# A minibinder against a putative Actinomycetes acetyltransferase

The starting design, a 63-residue minibinder, lays one strand between two strands of its target, a putative acetyltransferase from Actinomycetes, while its helices and tail lean against neighboring helices and loops. All structures and binding changes here are computed, not measured.

Target: MGYRLEGPVLEGTRVRLEPLEQRHAPDLARAAEESRDSYGFTWVPRADEVADYITTQHGRVATGRLAPYAQISLATGRAVGATAFWEPRTLPDTDVLYAVEVGFSWLAASAQGTGINAESKLLLFRHAFEQWNVRRVDLKTDARNERSRAAIASVGARFEGVLRNWSRSWAPARTAPCGTRRSSRSPTTSGRR

Starting design: MSFSFSPDSDAARFTLTPENIKFPLGPFQKELMKKNAKKYLEEEGVDTSDIDLEGIVLDLFIF

Here is the predicted structure of the unmutated complex.
Amino acid sequence: MGYRLEGPVLEGTRVRLEPLEQRHAPDLARAAEESRDSYGFTWVPRADEVADYITTQHGRVATGRLAPYAQISLATGRAVGATAFWEPRTLPDTDVLYAVEVGFSWLAASAQGTGINAESKLLLFRHAFEQWNVRRVDLKTDARNERSRAAIASVGARFEGVLRNWSRSWAPARTAPCGTRRSSRSPTTSGRR
Amino acid sequence: MSFSFSPDSDAARFTLTPENIKFPLGPFQKELMKKNAKKYLEEEGVDTSDIDLEGIVLDLFIF
């Protein structure tokens, strides 16, 4: 039996991270539909897909490779997004956790810019480094997402490079904001200043 | 789930290590985080004079 990630409750002052469960689905459905403008590069379920989203993530929990969370706003008591540990890597032939990724993160539009996501990341990093004693935490974002790249760098993460054509198997075509299906009406003035 | 048709499905990878993580496992250090974001953007050739660094720090991993 291989290593299995464990997802304990983690609590700060703005946010509590609870293991993701179906009881979170009504709140997450509302959260995902507030505004979807920021979700071009992240798997965020539509309201009618949330139950299946949670079931899919529980399938990954069963393999020991994912510890998914609901992000609970302590100001409202509502689930406002998701995050996770995943992709555990152990020292060879041991159960000693060497590395983990933090990802699968999204928040309701109203929760963005409030410090909730920042605290969620600090809770996850603290747990990984202080409780699990990992040697590294991995973070990834779409290479075009300059805002997210700067946010990742702000916590002291070091840029290691761009993985070309990396996300082919996980990014649904209809959630990408790219112009593969855009009207050909070219805006000649946008972004040229 | 279908394959994305975007030619720009590249990922930027970052790593935290014990050496890097010397920033705040304690009290909030917003100004240090803004300095780190500014330095990163400037090293990438981005003019930061009109960038909302505080918003970036508060939004962490908005995707």

Binder residues 11–16 form that strand, pairing with target V137–T141 on one side and R158–L163 on the other. Each design is compared with the parent sequence, the best so far, which changes only when a substitution is carried forward. Substitutions are always in the binder, and the partners named are the target's.

## The strand and its surroundings

L16→I, P18→Y and L60→I together give a poorer predicted binder. I16 keeps its backbone pairing but loses F125 and L139, Y18 trades R135 for a hydrogen bond to E130, and I60 leaves A118 and A151. Branching near the backbone may suit these hydrophobic sites less well, though no substitution is isolated.

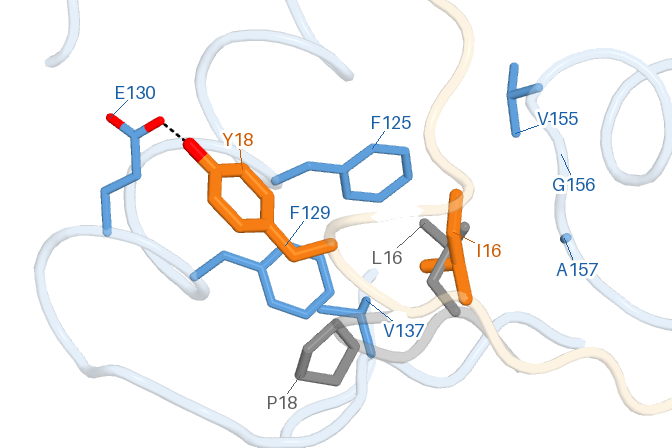
L16→I and P18→Y near target F125, F129 and E130, with old side chains gray, new ones orange and target residues blue. These views use one predicted model apiece and draw its polar contacts as dashes; the text counts only contacts that most of the models share.

With E44→L alone, predicted binding is weaker. The glutamate forms a salt bridge with R149, whereas leucine finds no lasting partner, so the likely cost is a contact surrendered with nothing in its place.

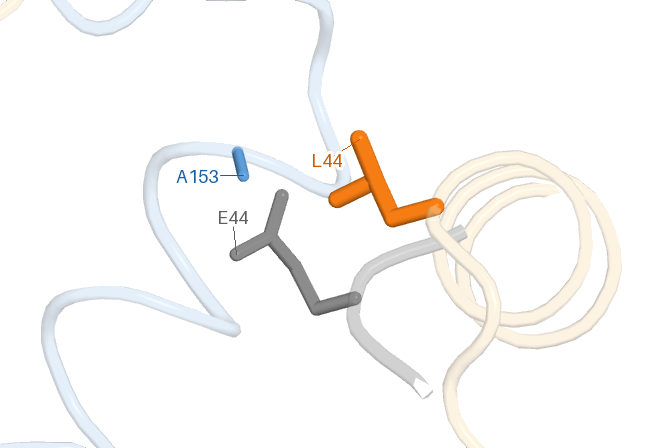
E44→L near target A153, with the old binder overlaid on the new pose.

D10→P is disfavored by the calculation. Proline keeps the backbone bond to A143 but loses V162, R164 and the hydrogen bond to N165, and binder S9 stops pairing with W166. A rigid ring without hydrogen-bonding groups seems ill suited to this approach to the strand.

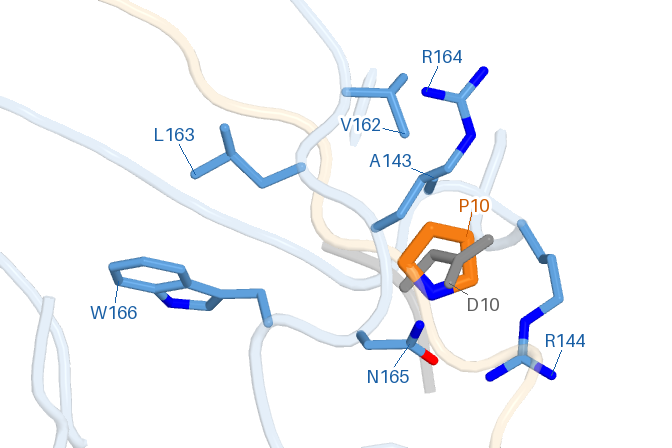
D10→P beside target A143, V162, R164 and N165.

The design with F5→Q, F14→M and F63→Q is predicted to bind worse. Position 5 hardly meets the target, but M14 loses R149, A157 and R158, and Q63 only grazes the surface where phenylalanine rested against T42, S105 and T141. Reduced hydrophobic contact at either site could explain it.

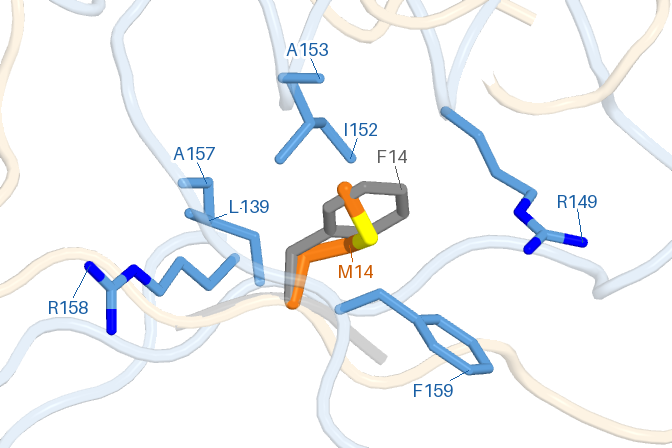
F14→M among target R149, I152, A153 and F159.

## The tail and helices

L25→E, E44→Q and I62→D make a better predicted binder, and all three enter the parent sequence. D62 hydrogen-bonds to T42, where isoleucine only brushed polar residues, and binder R13 gains a salt bridge with D138. E25 gives up R126 and E130, and Q44 loses the R149 salt bridge, which is evidently dispensable in this combination. The polar tail contact is a plausible contributor.

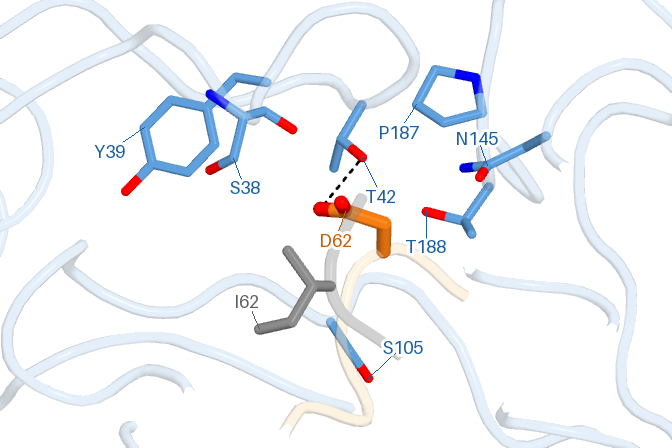
I62→D near target T42 and N145, with the old binder overlaid on the new pose.

Predicted binding weakens with Q44→F, D62→Q and F63→I. F44 reaches F159 and Q62 exchanges T42 for other hydrogen bonds. In the parent sequence F63 now lies against K121, L139, A151 and I152; isoleucine keeps only L139 and I152, perhaps filling that site less completely.

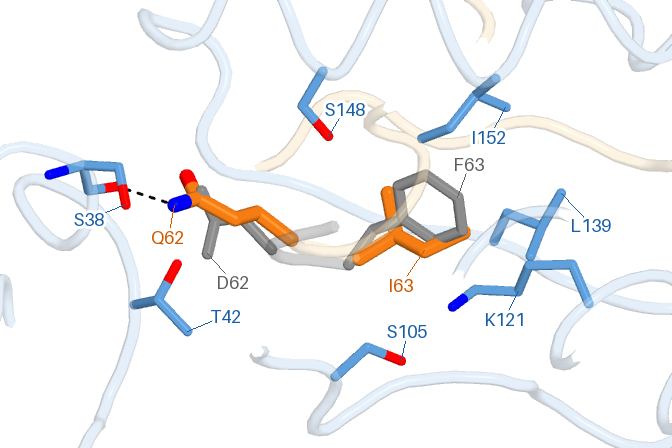
F63→I and D62→Q near target T42, K121, L139 and I152.

V57→Y leaves predicted binding about the same. Valine only skims S154 and tyrosine has no consistent partner, suggesting that this side chain contributes little, although neighboring contacts rearrange.

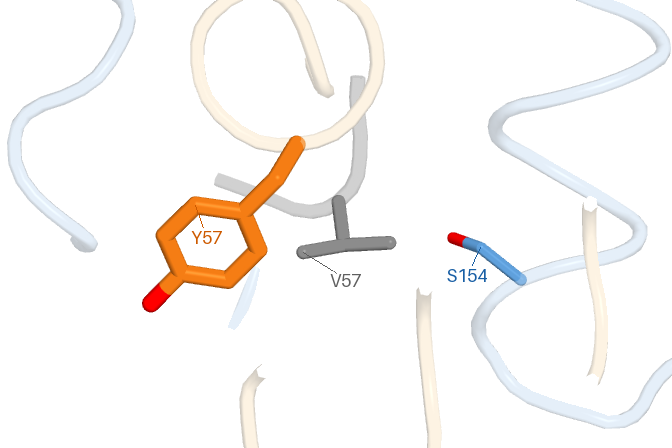
V57→Y near target S154.

Combining P18→L, F28→W and L41→E is expected to give a weaker binder. W28 touches the same L122, F125 and V155 as phenylalanine. L18 loses R135, as does binder E19, and E41 largely withdraws from A150, a small nonpolar surface with little to offer a carboxylate.

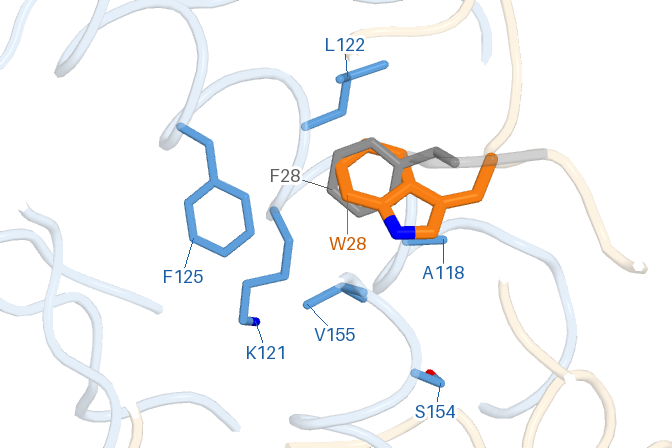
F28→W against target L122, F125 and V155.

F3→A, M33→L and Y40→F are jointly disfavored by the calculation. Position 3 stays off the target, L33 adds V155 to its S154 contact, and F40 loses both F159 and the hydrogen bond to R149. These contacts cannot tell us which substitution is responsible.

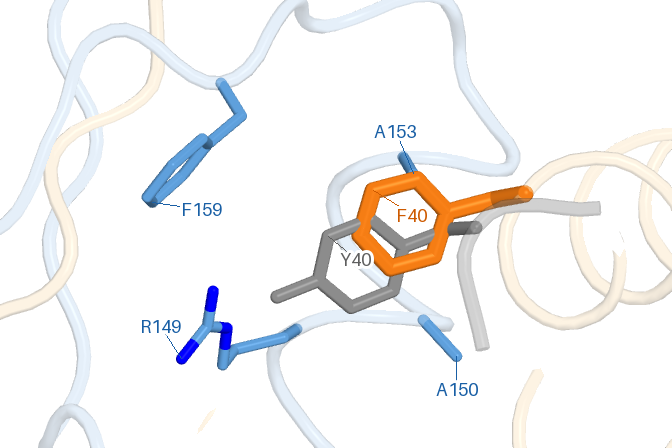
Y40→F beside target R149, A150, A153 and F159.

## The strand and the following loop

A12→R is a far poorer predicted binder, and the calculation cannot place it reliably. Alanine pairs with T141 and tucks its methyl against R149. There is probably too little room for arginine, whose charge would also face another positive group.

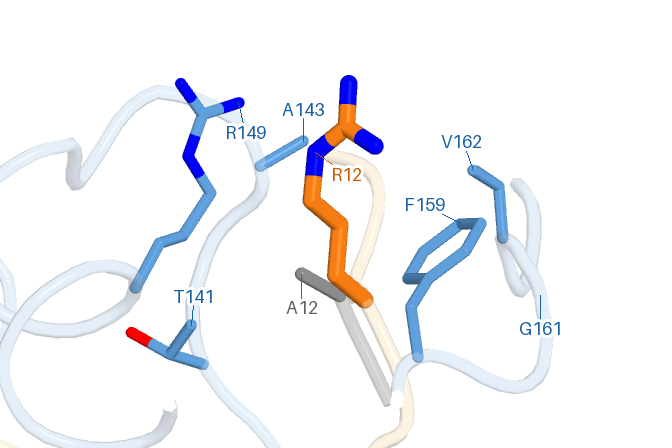
A12→R near target T141, A143, R149 and F159.

K22→V is predicted to bind better and is carried forward. Lysine has no regular partner, whereas valine both touches V155 and forms a backbone hydrogen bond with it. A compact hydrophobic residue appears to settle this loop against the end of the target helix.

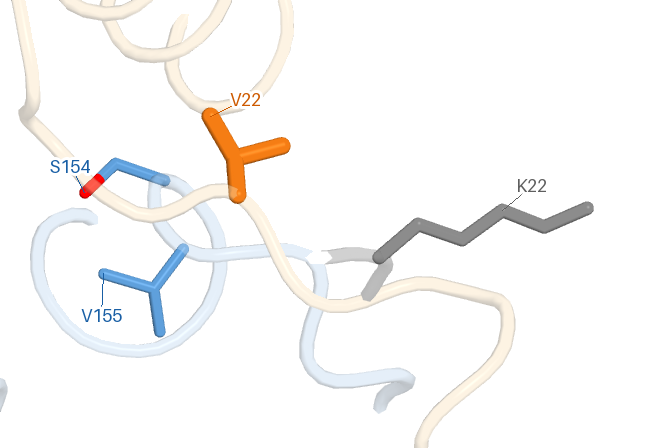
K22→V near target S154 and V155, with the old binder overlaid on the new pose.

With A12→D, I56→L and L58→F, predicted binding is much weaker. D12 gains a salt bridge with R149 and F58 spreads over G113–G115, but binder residues 55, 56 and 59 all lose R147. That loss may matter, as may crowding at position 12, where neither charge has fared well.

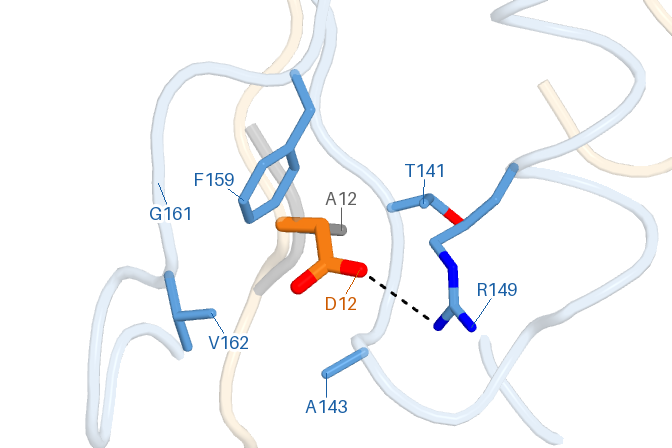
A12→D near target T141, A143, R149 and F159.

F14→L, N20→Y and D59→Q make no appreciable difference to predicted binding. Leucine retains every partner of F14, so an aromatic ring seems unnecessary there. Y20 rests against R158 instead of hydrogen-bonding to it, and Q59 holds R147 by a hydrogen bond in place of a salt bridge.

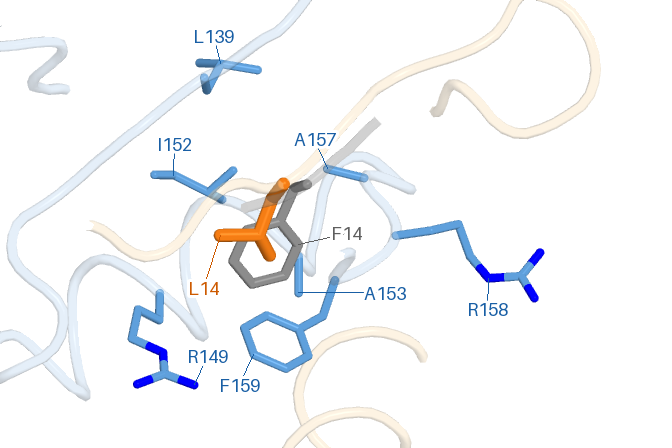
F14→L among target R149, I152, A157 and F159.

The design carrying L16→Q, P18→R and F61→L is expected to be a weaker binder. Q16 hydrogen-bonds to the V155 backbone but puts an amide beside F125 and F129, a patch that probably prefers leucine. R18 loses R135, like the earlier replacements for proline, and L61 gives up N117 and K121.

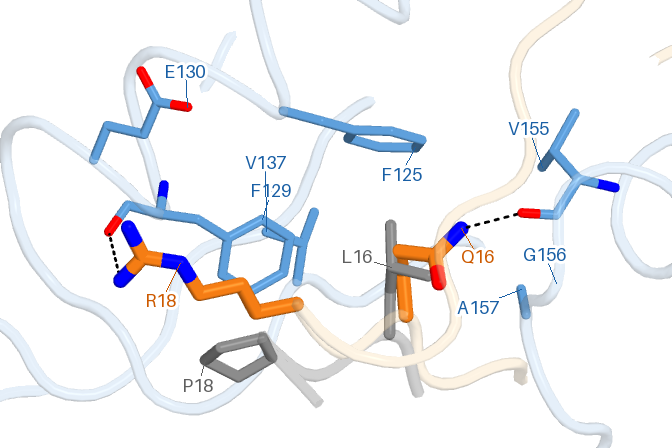
L16→Q and P18→R near target F125, F129 and V155.

Predicted binding is stronger with F3→N, A11→L and T15→S, which join the parent sequence. L11 keeps its pairing with L163 and contact with W166 while extending to K140. S15 preserves the E160 hydrogen bond but drops the one to R136, and position 3 remains free. The added nonpolar surface at 11 is an appealing, though untested, explanation.

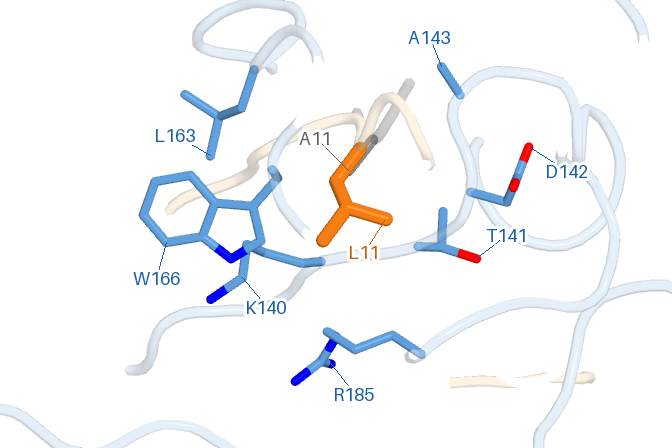
A11→L beside target K140, L163 and W166.

## The R149 surface and the amino-terminal loop

S6→R, Y40→F and F61→P yield a comparable predicted binder. R6 lies along R168, and P61 trades Q112 for A151 and a backbone bond to S148. F40 again lacks the R149 hydrogen bond but this time keeps F159, suggesting that the ring's placement matters more than the hydroxyl.

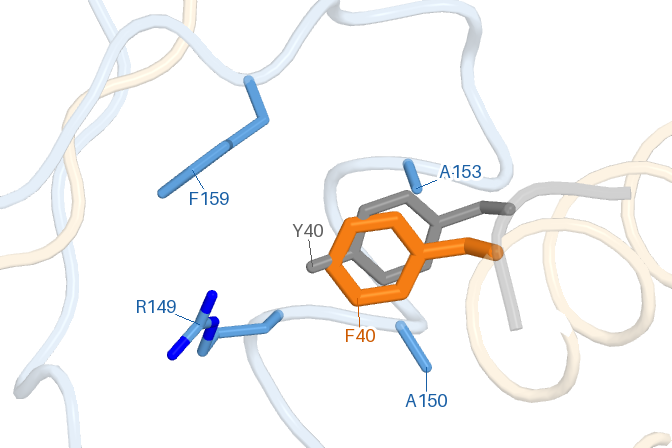
Y40→F near target R149 and F159.

F14→I, S15→L and Y40→I are strongly disfavored by the calculation. I14 loses R149 and A157–F159, L15 cannot hydrogen-bond to E160 through its side chain, and I40 touches only S154. The binder shifts, and its S9 unpairs from W166 and S167. Positions 14 and 40 both cover R149 and F159 in the parent sequence, so losing the two together may be especially costly.

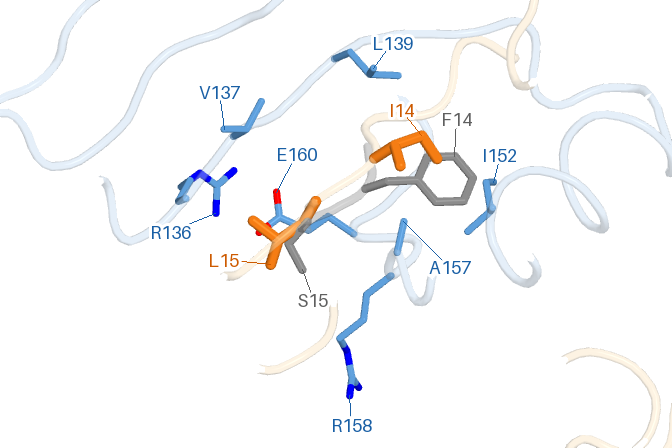
F14→I and S15→L near target L139, I152, R158 and E160.

P7→Y is predicted to bind about as well as the parent sequence. The backbone bond to S169 survives, and the ring's new contact with P172 brings no evident benefit.

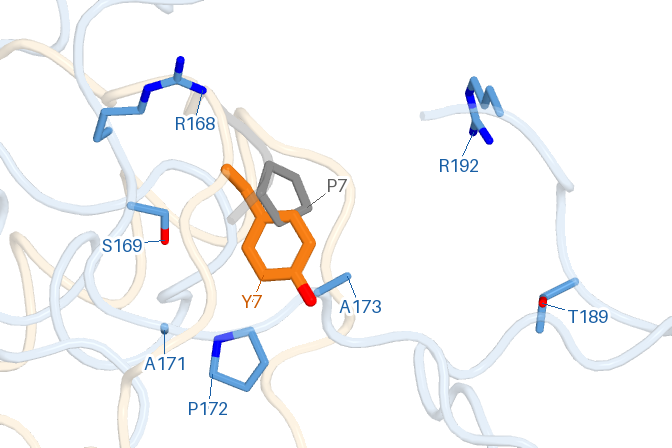
P7→Y near target S169 and P172.

## What the target wants

The best design carries F3→N, A11→L, T15→S, K22→V, L25→E, E44→Q and I62→D. It is predicted to bind far better than the starting design, with a confidently modelled interface.

Final design: MSNSFSPDSDLARFSLTPENIVFPEGPFQKELMKKNAKKYLEEQGVDTSDIDLEGIVLDLFDF

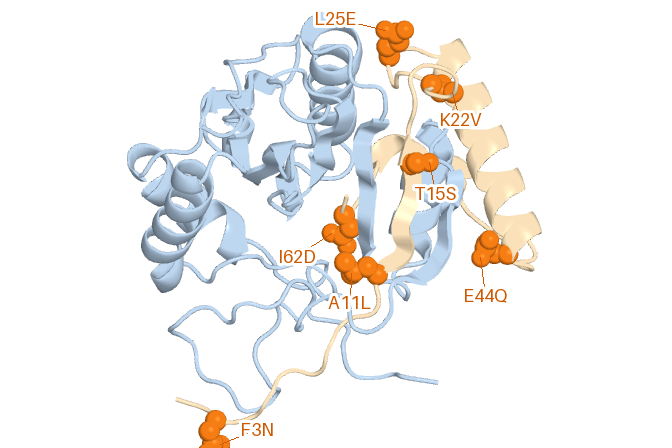
The final complex, with the target pale blue, the binder pale orange and side chains that differ from the start as orange spheres.

The predictions favor a binder strand paired on both edges, led in by D10. Along it they favor leucine at 11 against K140 and W166, tiny alanine at 12, phenylalanine or leucine at 14, a small hydroxyl at 15 for E160, and leucine at 16 against F125 and F129.

Beyond the strand, they favor proline at 18, valine at 22 against V155, an aromatic ring at 40 over R149 and F159, and contact between binder residues 55–59 and R147. The tail does best with aspartate at 62 near T42 and phenylalanine at 63 against L139 and I152.

The calculations argue against proline at 10, larger charged residues at 12, isoleucine at 14, 16 or 40, and polar replacements at 16 or 63, while extra bulk at 7 or 57 adds nothing. Most of these preferences come from grouped substitutions; the firmest, each isolated, are D10 over proline, A12 over arginine and V22 over lysine.